Student: The target is a DUF4142 domain-containing protein from Bordetella, possibly a single domain of it: MKLYRAALLCSIAAFVGLAGCASRDNGGRGPMLSGSDQTFLENAAQGNQAEIQGSKMALDKSSSSEVRAFAQTMIKDHTAANEKLVALATRKGYNPPTAPSMMQATELKGLNLFSGNAFDKAYVDRIGIAAHEATIKQFETAASGANDADIRAFAQGLLPALRHHLEMAQALNQQQKQQ

The starting minibinder is: SENEENIETAARAIRVLEEILEKLEKAEEEAEEDEKEEIEQKIFYLKELIEFLKELKEKLEEDQ

Predicted starting complex, target first:
Amino acid sequence: MKLYRAALLCSIAAFVGLAGCASRDNGGRGPMLSGSDQTFLENAAQGNQAEIQGSKMALDKSSSSEVRAFAQTMIKDHTAANEKLVALATRKGYNPPTAPSMMQATELKGLNLFSGNAFDKAYVDRIGIAAHEATIKQFETAASGANDADIRAFAQGLLPALRHHLEMAQALNQQQKQQ
Amino acid sequence: SENEENIETAARAIRVLEEILEKLEKAEEEAEEDEKEEIEQKIFYLKELIEFLKELKEKLEEDQ
Repeated sequence: MKLYRAALLCSIAAFVGLAGCASRDNGGRGPMLSGSDQTFLENAAQGNQAEIQGSKMALDKSSSSEVRAFAQTMIKDHTAANEKLVALATRKGYNPPTAPSMMQATELKGLNLFSGNAFDKAYVDRIGIAAHEATIKQFETAASGANDADIRAFAQGLLPALRHHLEMAQALNQQQKQQ
Repeated sequence: SENEENIETAARAIRVLEEILEKLEKAEEEAEEDEKEEIEQKIFYLKELIEFLKELKEKLEEDQ
């Protein structure tokens, strides 16, 4: 068991040298998506997958009813958001990724090594707060500056839910700090 | 104990990530202009993660 955990941490070290950029040029036909619009959709899809996988892990590992309730909300909302994202991307000729980024996948593997209250604190801080802060910044940029009008509308439409998720995570984090 | 195992896990993760960060910082110095932004984003991400793990480890140590 301890050797397995050590081997998993060594897998994080391999992260540096990998050509793990699964940048896909699958649907670039004509001027349907600019490079920056495609990158936004790619990042959003990867973020949804990281949120879903991290929250499924929390349902498996956490005994906190509050953490588990938050995780259930994340799975539901990010699954629904990702369905909308995939439909939009497909209409624009782009097939977004179906897995987290390499960096996100590595962090999820690291998160899985923690247990008990330490897992809960790490999940809430990293998946609940840090990931949502990064996603909100990306969505704010796309909402005001994406080249495609449907992508701007998609980003604008999801920002209220993303901000609510962050507020929930921040409230949960305060509870975890005082425990 | 579970707490001691979590402390050890955090310490090991920090050490591994600091080694990766050092390599990324060297790679950034040698990178072409069009590659630097991506490497900088990875550096920022790792620094935030390392900071969190150090805070987590410190809190776990206070509970011993």

Tutor: Every structure and binding outcome here is a prediction from modeling, not a measurement.

Student: The first round mutates Asn6, in binder helix 1, which packs against the target's Phe114 and Ala118 and hydrogen-bonds to its Ser115 backbone. Is N6Q predicted to bind more strongly?

Tutor: No, much more weakly. Gln6 only grazes target Leu113, the binder shifts, and its Glu2 loses hold of the target's 114–116 loop. The longer amide probably misplaces the hydrogen-bonding group.

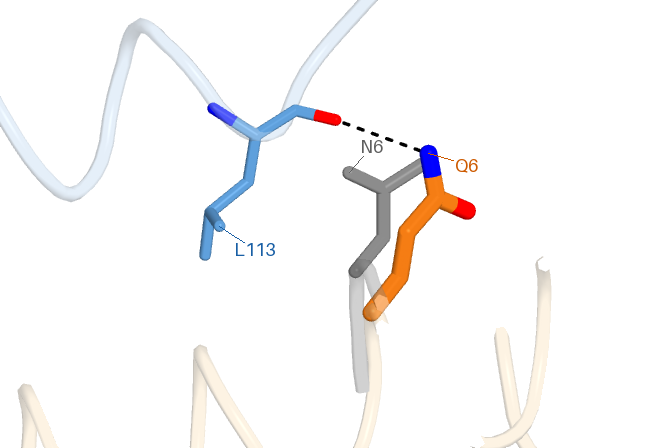
N6Q near target Leu113, with the old binder overlaid on the new pose, the old side chain gray, the new one orange and target residues blue. Only one of the repeated predictions is pictured each time, with dashes for its possible hydrogen bonds; the text follows the consensus of the predictions, so the two can differ.

Student: Tyr45, in binder helix 2, rests on target Met103 and hydrogen-bonds to its backbone and to Glu107. What would you expect from Y45M?

Tutor: Probably far weaker binding. No reliable complex emerges, perhaps because methionine lacks both the ring and the hydroxyl.

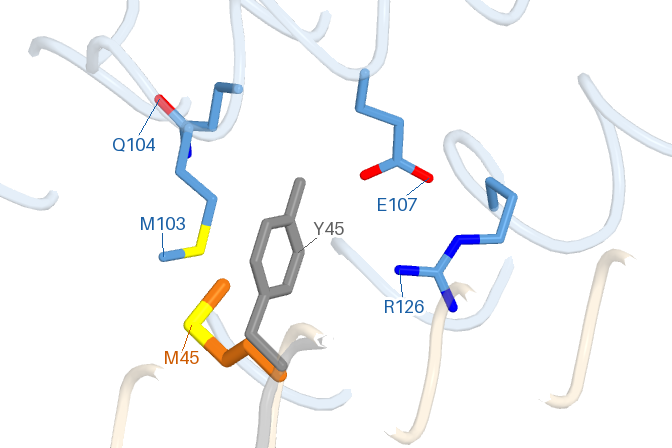
Y45M overlaid on the parent's pose, beside target Met103, Gln104, Glu107 and Arg126.

Student: Binder Glu2 touches target Ser115 and hydrogen-bonds to it and to the Gly116 backbone. What does E2I do?

Tutor: It sharply weakens predicted binding. Ile2 merely brushes Ser115, and the binder moves. A hydrocarbon side chain cannot accept hydrogen bonds, which likely matters at this loop.

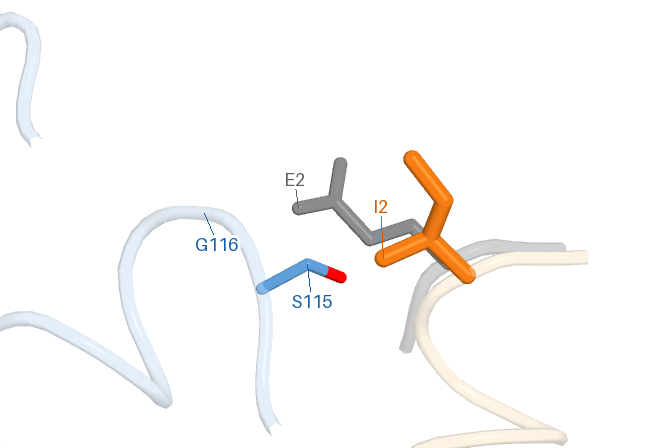
E2I beside target Ser115 and Gly116.

Student: E2W replaces that same loop contact, while E48K changes a helix 2 glutamate that skims target Arg126. Is binding diminished?

Tutor: Yes, greatly in the model, which finds no convincing placement. Losing the carboxylate at 2 or putting lysine near arginine could each hurt, and this round cannot separate them.

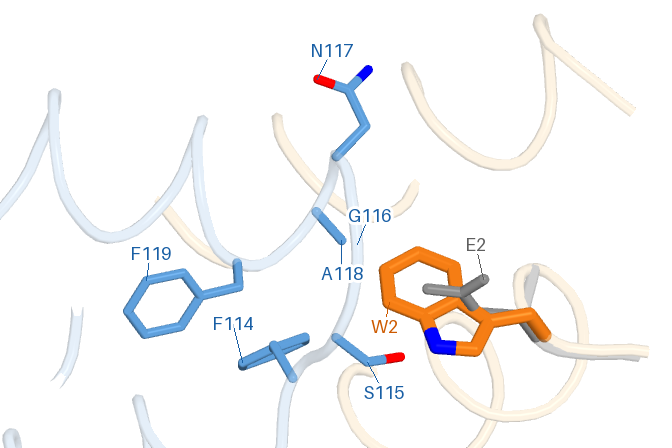
E2W overlaid on the parent's pose, beside target residues Phe114 through Phe119.

Student: Binder Phe52 lies against target Ala122, Asp125 and Arg126. Imagine the parent with only F52M. How would its affinity compare?

Tutor: Predicted affinity is lower. Met52 keeps Arg126 but trades the other two for Phe114, and binder Glu2 leaves the loop as the pose changes. A flat ring may cover this stretch of helix better than a flexible chain.

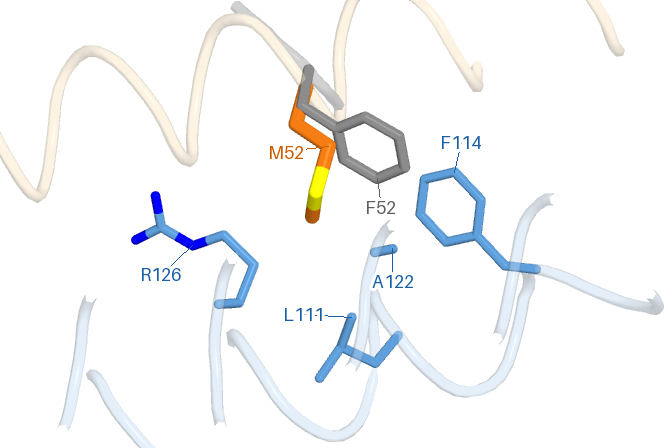
F52M with target Phe114, Ala122 and Arg126, the old binder overlaid on the new pose.

Student: In helix 2, Glu38 grazes target Cys21 and Leu60 contacts target Ala118. True or false: E38M with L60G would cost binding.

Tutor: True, the predicted loss is large. Met38 finds target Thr39, Gly60 has no lasting partner, and the shifted binder loses hydrogen bonds to the loop. Glycine removes packing and may loosen the helix, but either mutation could be responsible.

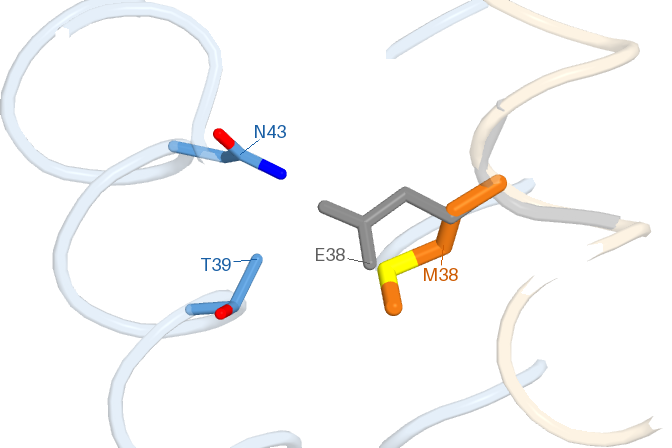
E38M near target Thr39 and Asn43, the old binder overlaid on the new pose.

Student: Back to binder Tyr45, with its bonds to target Met103 and Glu107. Is Y45Q predicted to bind more strongly?

Tutor: No, far more weakly. Gln45 makes no stable contact, and binder Lys42 also loses Met103 as the pose moves. Neither greasy methionine nor polar glutamine substitutes, suggesting this site needs tyrosine's ring and hydroxyl together.

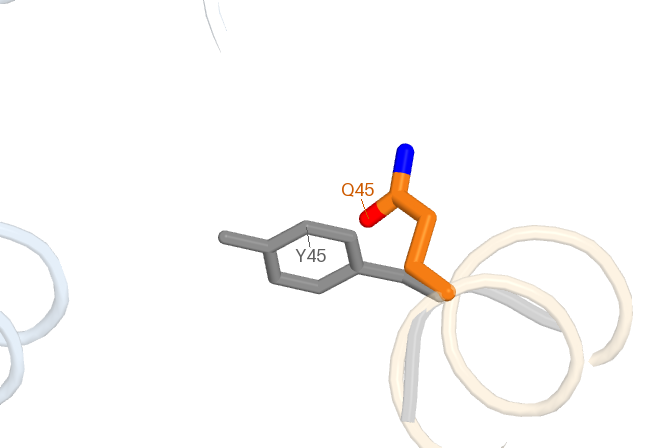
Y45Q, the old binder overlaid on the new pose, with no target residue near enough to draw.

Student: Leu17, in binder helix 1, hardly reaches target Ile12. What would you expect from L17Y?

Tutor: Probably stronger binding, so this becomes the parent. Tyr17 packs against target Thr106 and hydrogen-bonds to its backbone, while the repositioned binder's Ile20 leaves target Ile12 and Val16. Tyrosine's reach and hydroxyl seem to provide a new anchor.

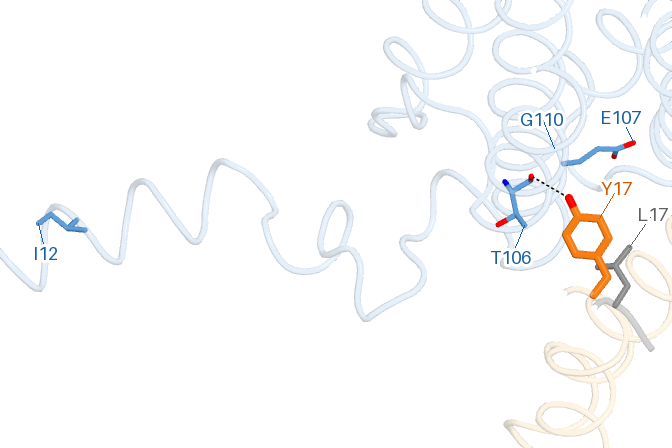
L17Y with target Ile12, Thr106, Glu107 and Gly110.

Student: Binder Asn6 still sits on target Phe114 and Ala118, bonded to the Ser115 backbone. What does N6L do?

Tutor: It severely weakens predicted binding, leaving no trustworthy pose. Leucine is similar in size but lacks the amide. Taken with glutamine, this suggests both length and polarity matter.

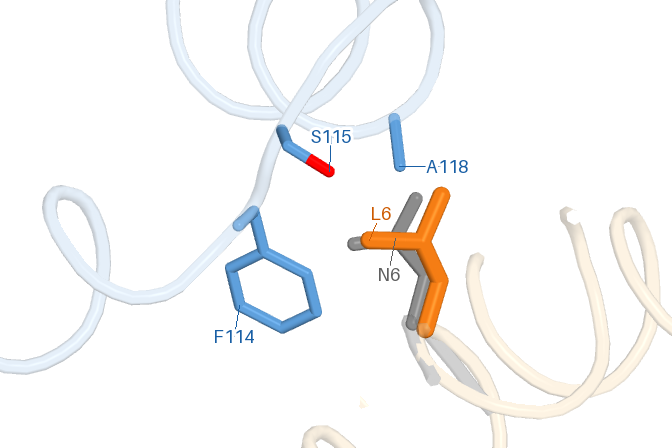
N6L overlaid on the parent's pose, beside target Phe114, Ser115 and Ala118.

Student: Binder Lys42 leans on target Met103, and Phe52 on Ala122, Asp125 and Arg126. Is binding diminished with K42R and F52H?

Tutor: Yes, heavily in the prediction, with no dependable docking. Histidine's smaller, polar ring may cover the patch poorly, though the arginine could also be at fault.

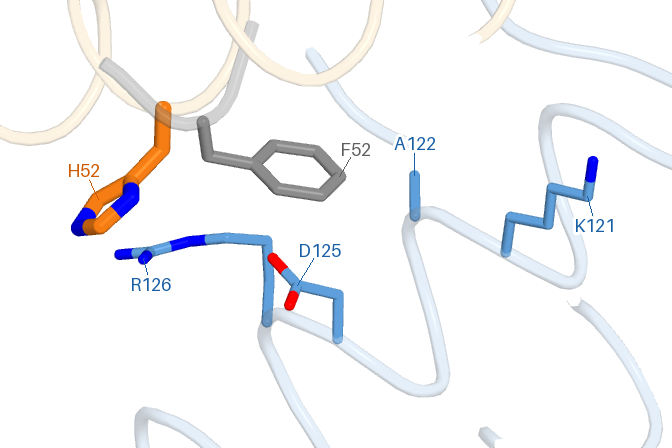
F52H with target Lys121, Ala122, Asp125 and Arg126.

Student: Binder Glu48 only skims target Arg126. How would affinity compare with E48M alone?

Tutor: It is predicted to be much lower. The pose shifts, yet Met48 skims Arg126 too, so the contacts don't explain the drop.

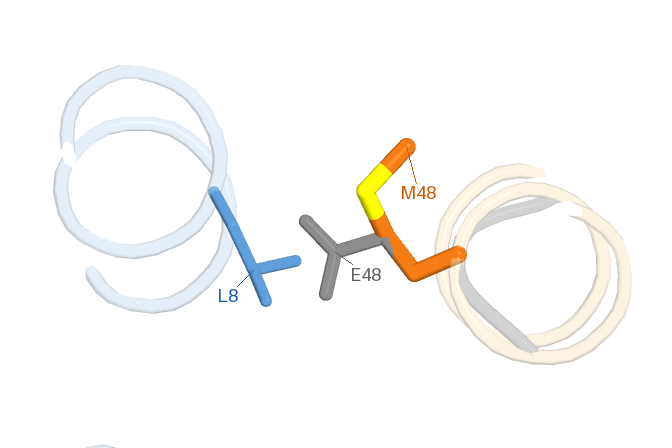
E48M near target Leu8, the old binder overlaid on the new pose.

Student: Leu53, in binder helix 2, packs against target Phe114. True or false: L53R would cost binding.

Tutor: True, a great deal of predicted binding is lost, and the model cannot place the binder with confidence. A long, charged side chain probably suits this hydrophobic spot badly.

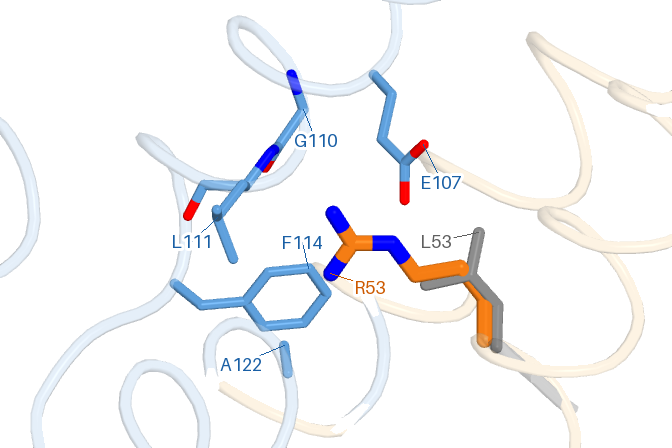
L53R overlaid on the parent's pose, near target Glu107, Leu111 and Phe114.

Student: Thr9, in binder helix 1, touches target Leu113 and Phe114. Is T9V predicted to bind more strongly?

Tutor: Yes, and it joins Tyr17 in the parent. Val9 keeps both partners, and swapping a hydroxyl for a methyl likely suits these nonpolar neighbors. Elsewhere, binder Glu38 gains a hydrogen bond to target Asn43, while binder Tyr45 and Leu60 lose packing on Met103 and Ala118, respectively.

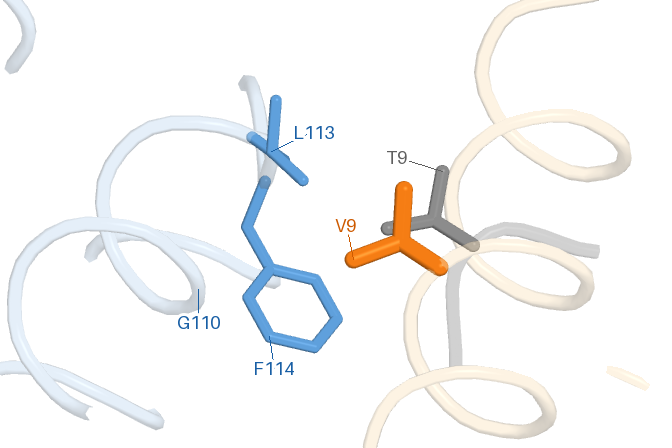
T9V with target Gly110, Leu113 and Phe114.

Student: Binder Phe52 still covers target Ala122, Asp125 and Arg126. What would you expect from F52W?

Tutor: Probably no real change, so the parent stays. Trp52 keeps those partners and hydrogen-bonds to Asp125, while contacts elsewhere come and go as the binder shifts. A large aromatic ring seems sufficient, and the extra bond brings no evident gain.

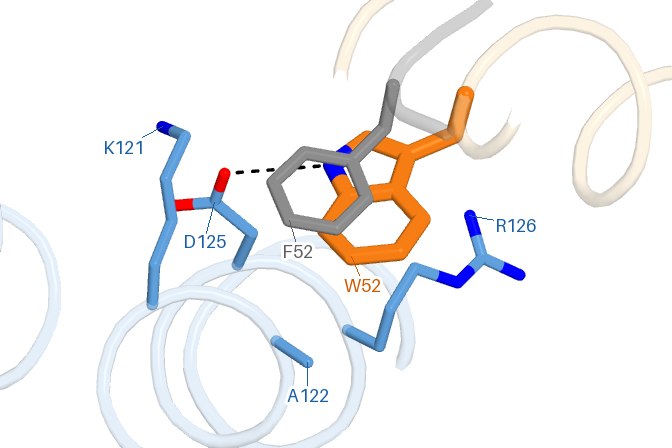
F52W with target Lys121, Ala122, Asp125 and Arg126.

Student: Binder Val9 contacts target Leu113 and Phe114, and Gln41 in helix 2 brushes target Lys137 and Gln138. What do V9K and Q41N do together?

Tutor: They weaken predicted binding. In a shifted pose, Lys9 touches Leu113 and bonds to its backbone but loses Phe114, while Asn41 holds nothing consistently. The lost hydrophobic contact is a plausible cause, though neither mutation is isolated.

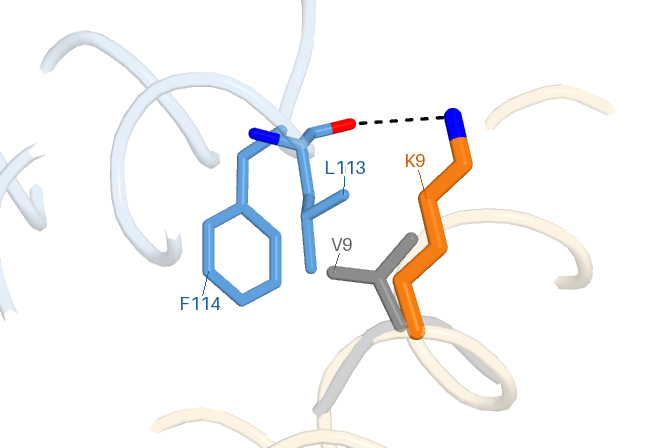
V9K with target Leu113 and Phe114, the old binder overlaid on the new pose.

Student: In this parent, binder Glu2 simply rests against target Ser115. Is binding diminished with E2F?

Tutor: Yes, steeply in the model. Phe2 finds no lasting contact and the binder moves. As with isoleucine, a nonpolar group seems ill-suited to this polar part of the loop.

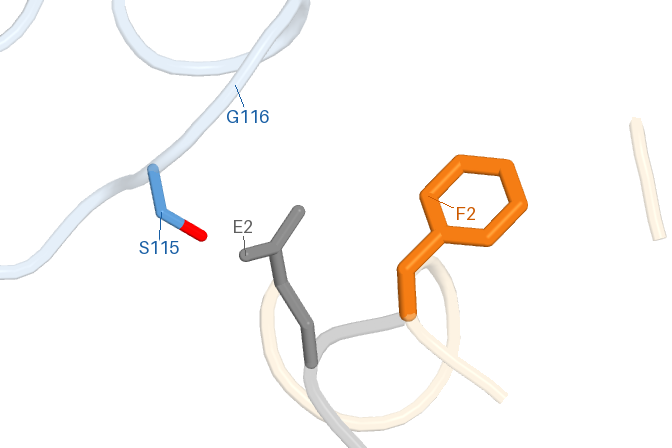
E2F beside target Ser115 and Gly116.

Student: Ile20 in helix 1 now has no consistent partner, and Leu56 in helix 2 touches target Phe114. How would affinity compare with I20M and L56F?

Tutor: Predicted affinity is higher, and both carry forward. The pose adjusts, Met20 reaches target Thr106, and Phe56 contacts Phe114, Ala118, Lys121 and Ala122. The longer chain and broader ring probably fill spare room, but their shares of the gain are unknown.

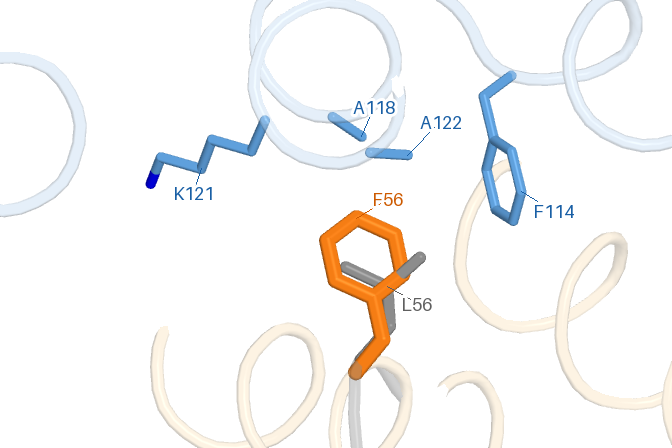
L56F with target Phe114, Ala118, Lys121 and Ala122, the old binder overlaid on the new pose.

Student: Binder Gln41 now has no regular contact, while Phe52 keeps target Ala122, Asp125 and Arg126. True or false: Q41N with F52W would cost binding.

Tutor: False, predicted binding holds about level, and the parent stays. Asn41 remains unengaged and Trp52 again bonds to Asp125. This hints that Lys9 caused the earlier loss with Q41N, although the parent differed.

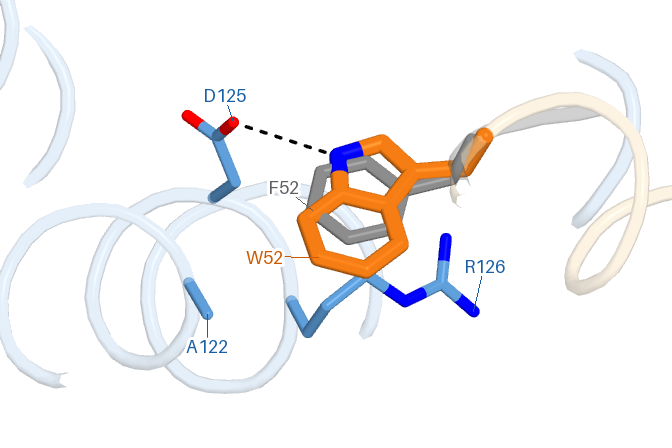
F52W with target Ala122, Asp125 and Arg126.

Student: Which design is best overall?

Tutor: The one carrying T9V, L17Y, I20M and L56F, predicted to bind far better than the start, with a confidently modeled interface: SENEENIEVAARAIRVYEEMLEKLEKAEEEAEEDEKEEIEQKIFYLKELIEFLKEFKEKLEEDQ

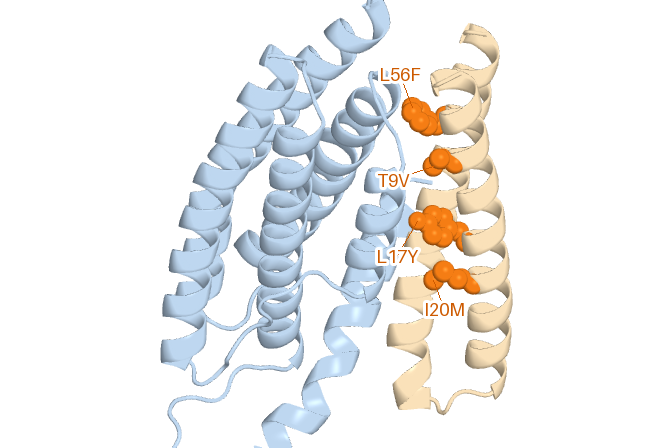
The final complex, with the target pale blue, the binder pale orange and the changed side chains as orange spheres.

Student: So what does this target want from a binder?

Tutor: The predictions favor hydrophobic packing around target Phe114, from binder Val9, Ala10, Leu53 and Phe56. Beside that cluster, they favor Glu2 and the short amide of Asn6, hydrogen-bonding to the target's Ser115 and Gly116.

Along the target's 102–107 stretch, they favor binder Tyr45 against Met103 and Glu107, and Tyr17 at Thr106, each offering a ring and a hydroxyl, with Met20 alongside. Binder position 52 does best with phenylalanine or tryptophan over target Ala122, Asp125 and Arg126.

They argue against nonpolar residues at binder positions 2 and 6, a longer amide at 6, losing the ring at 45 or 52, and positive charge at 53 and probably 9. They also favor keeping Glu48, even though it hardly touches the target.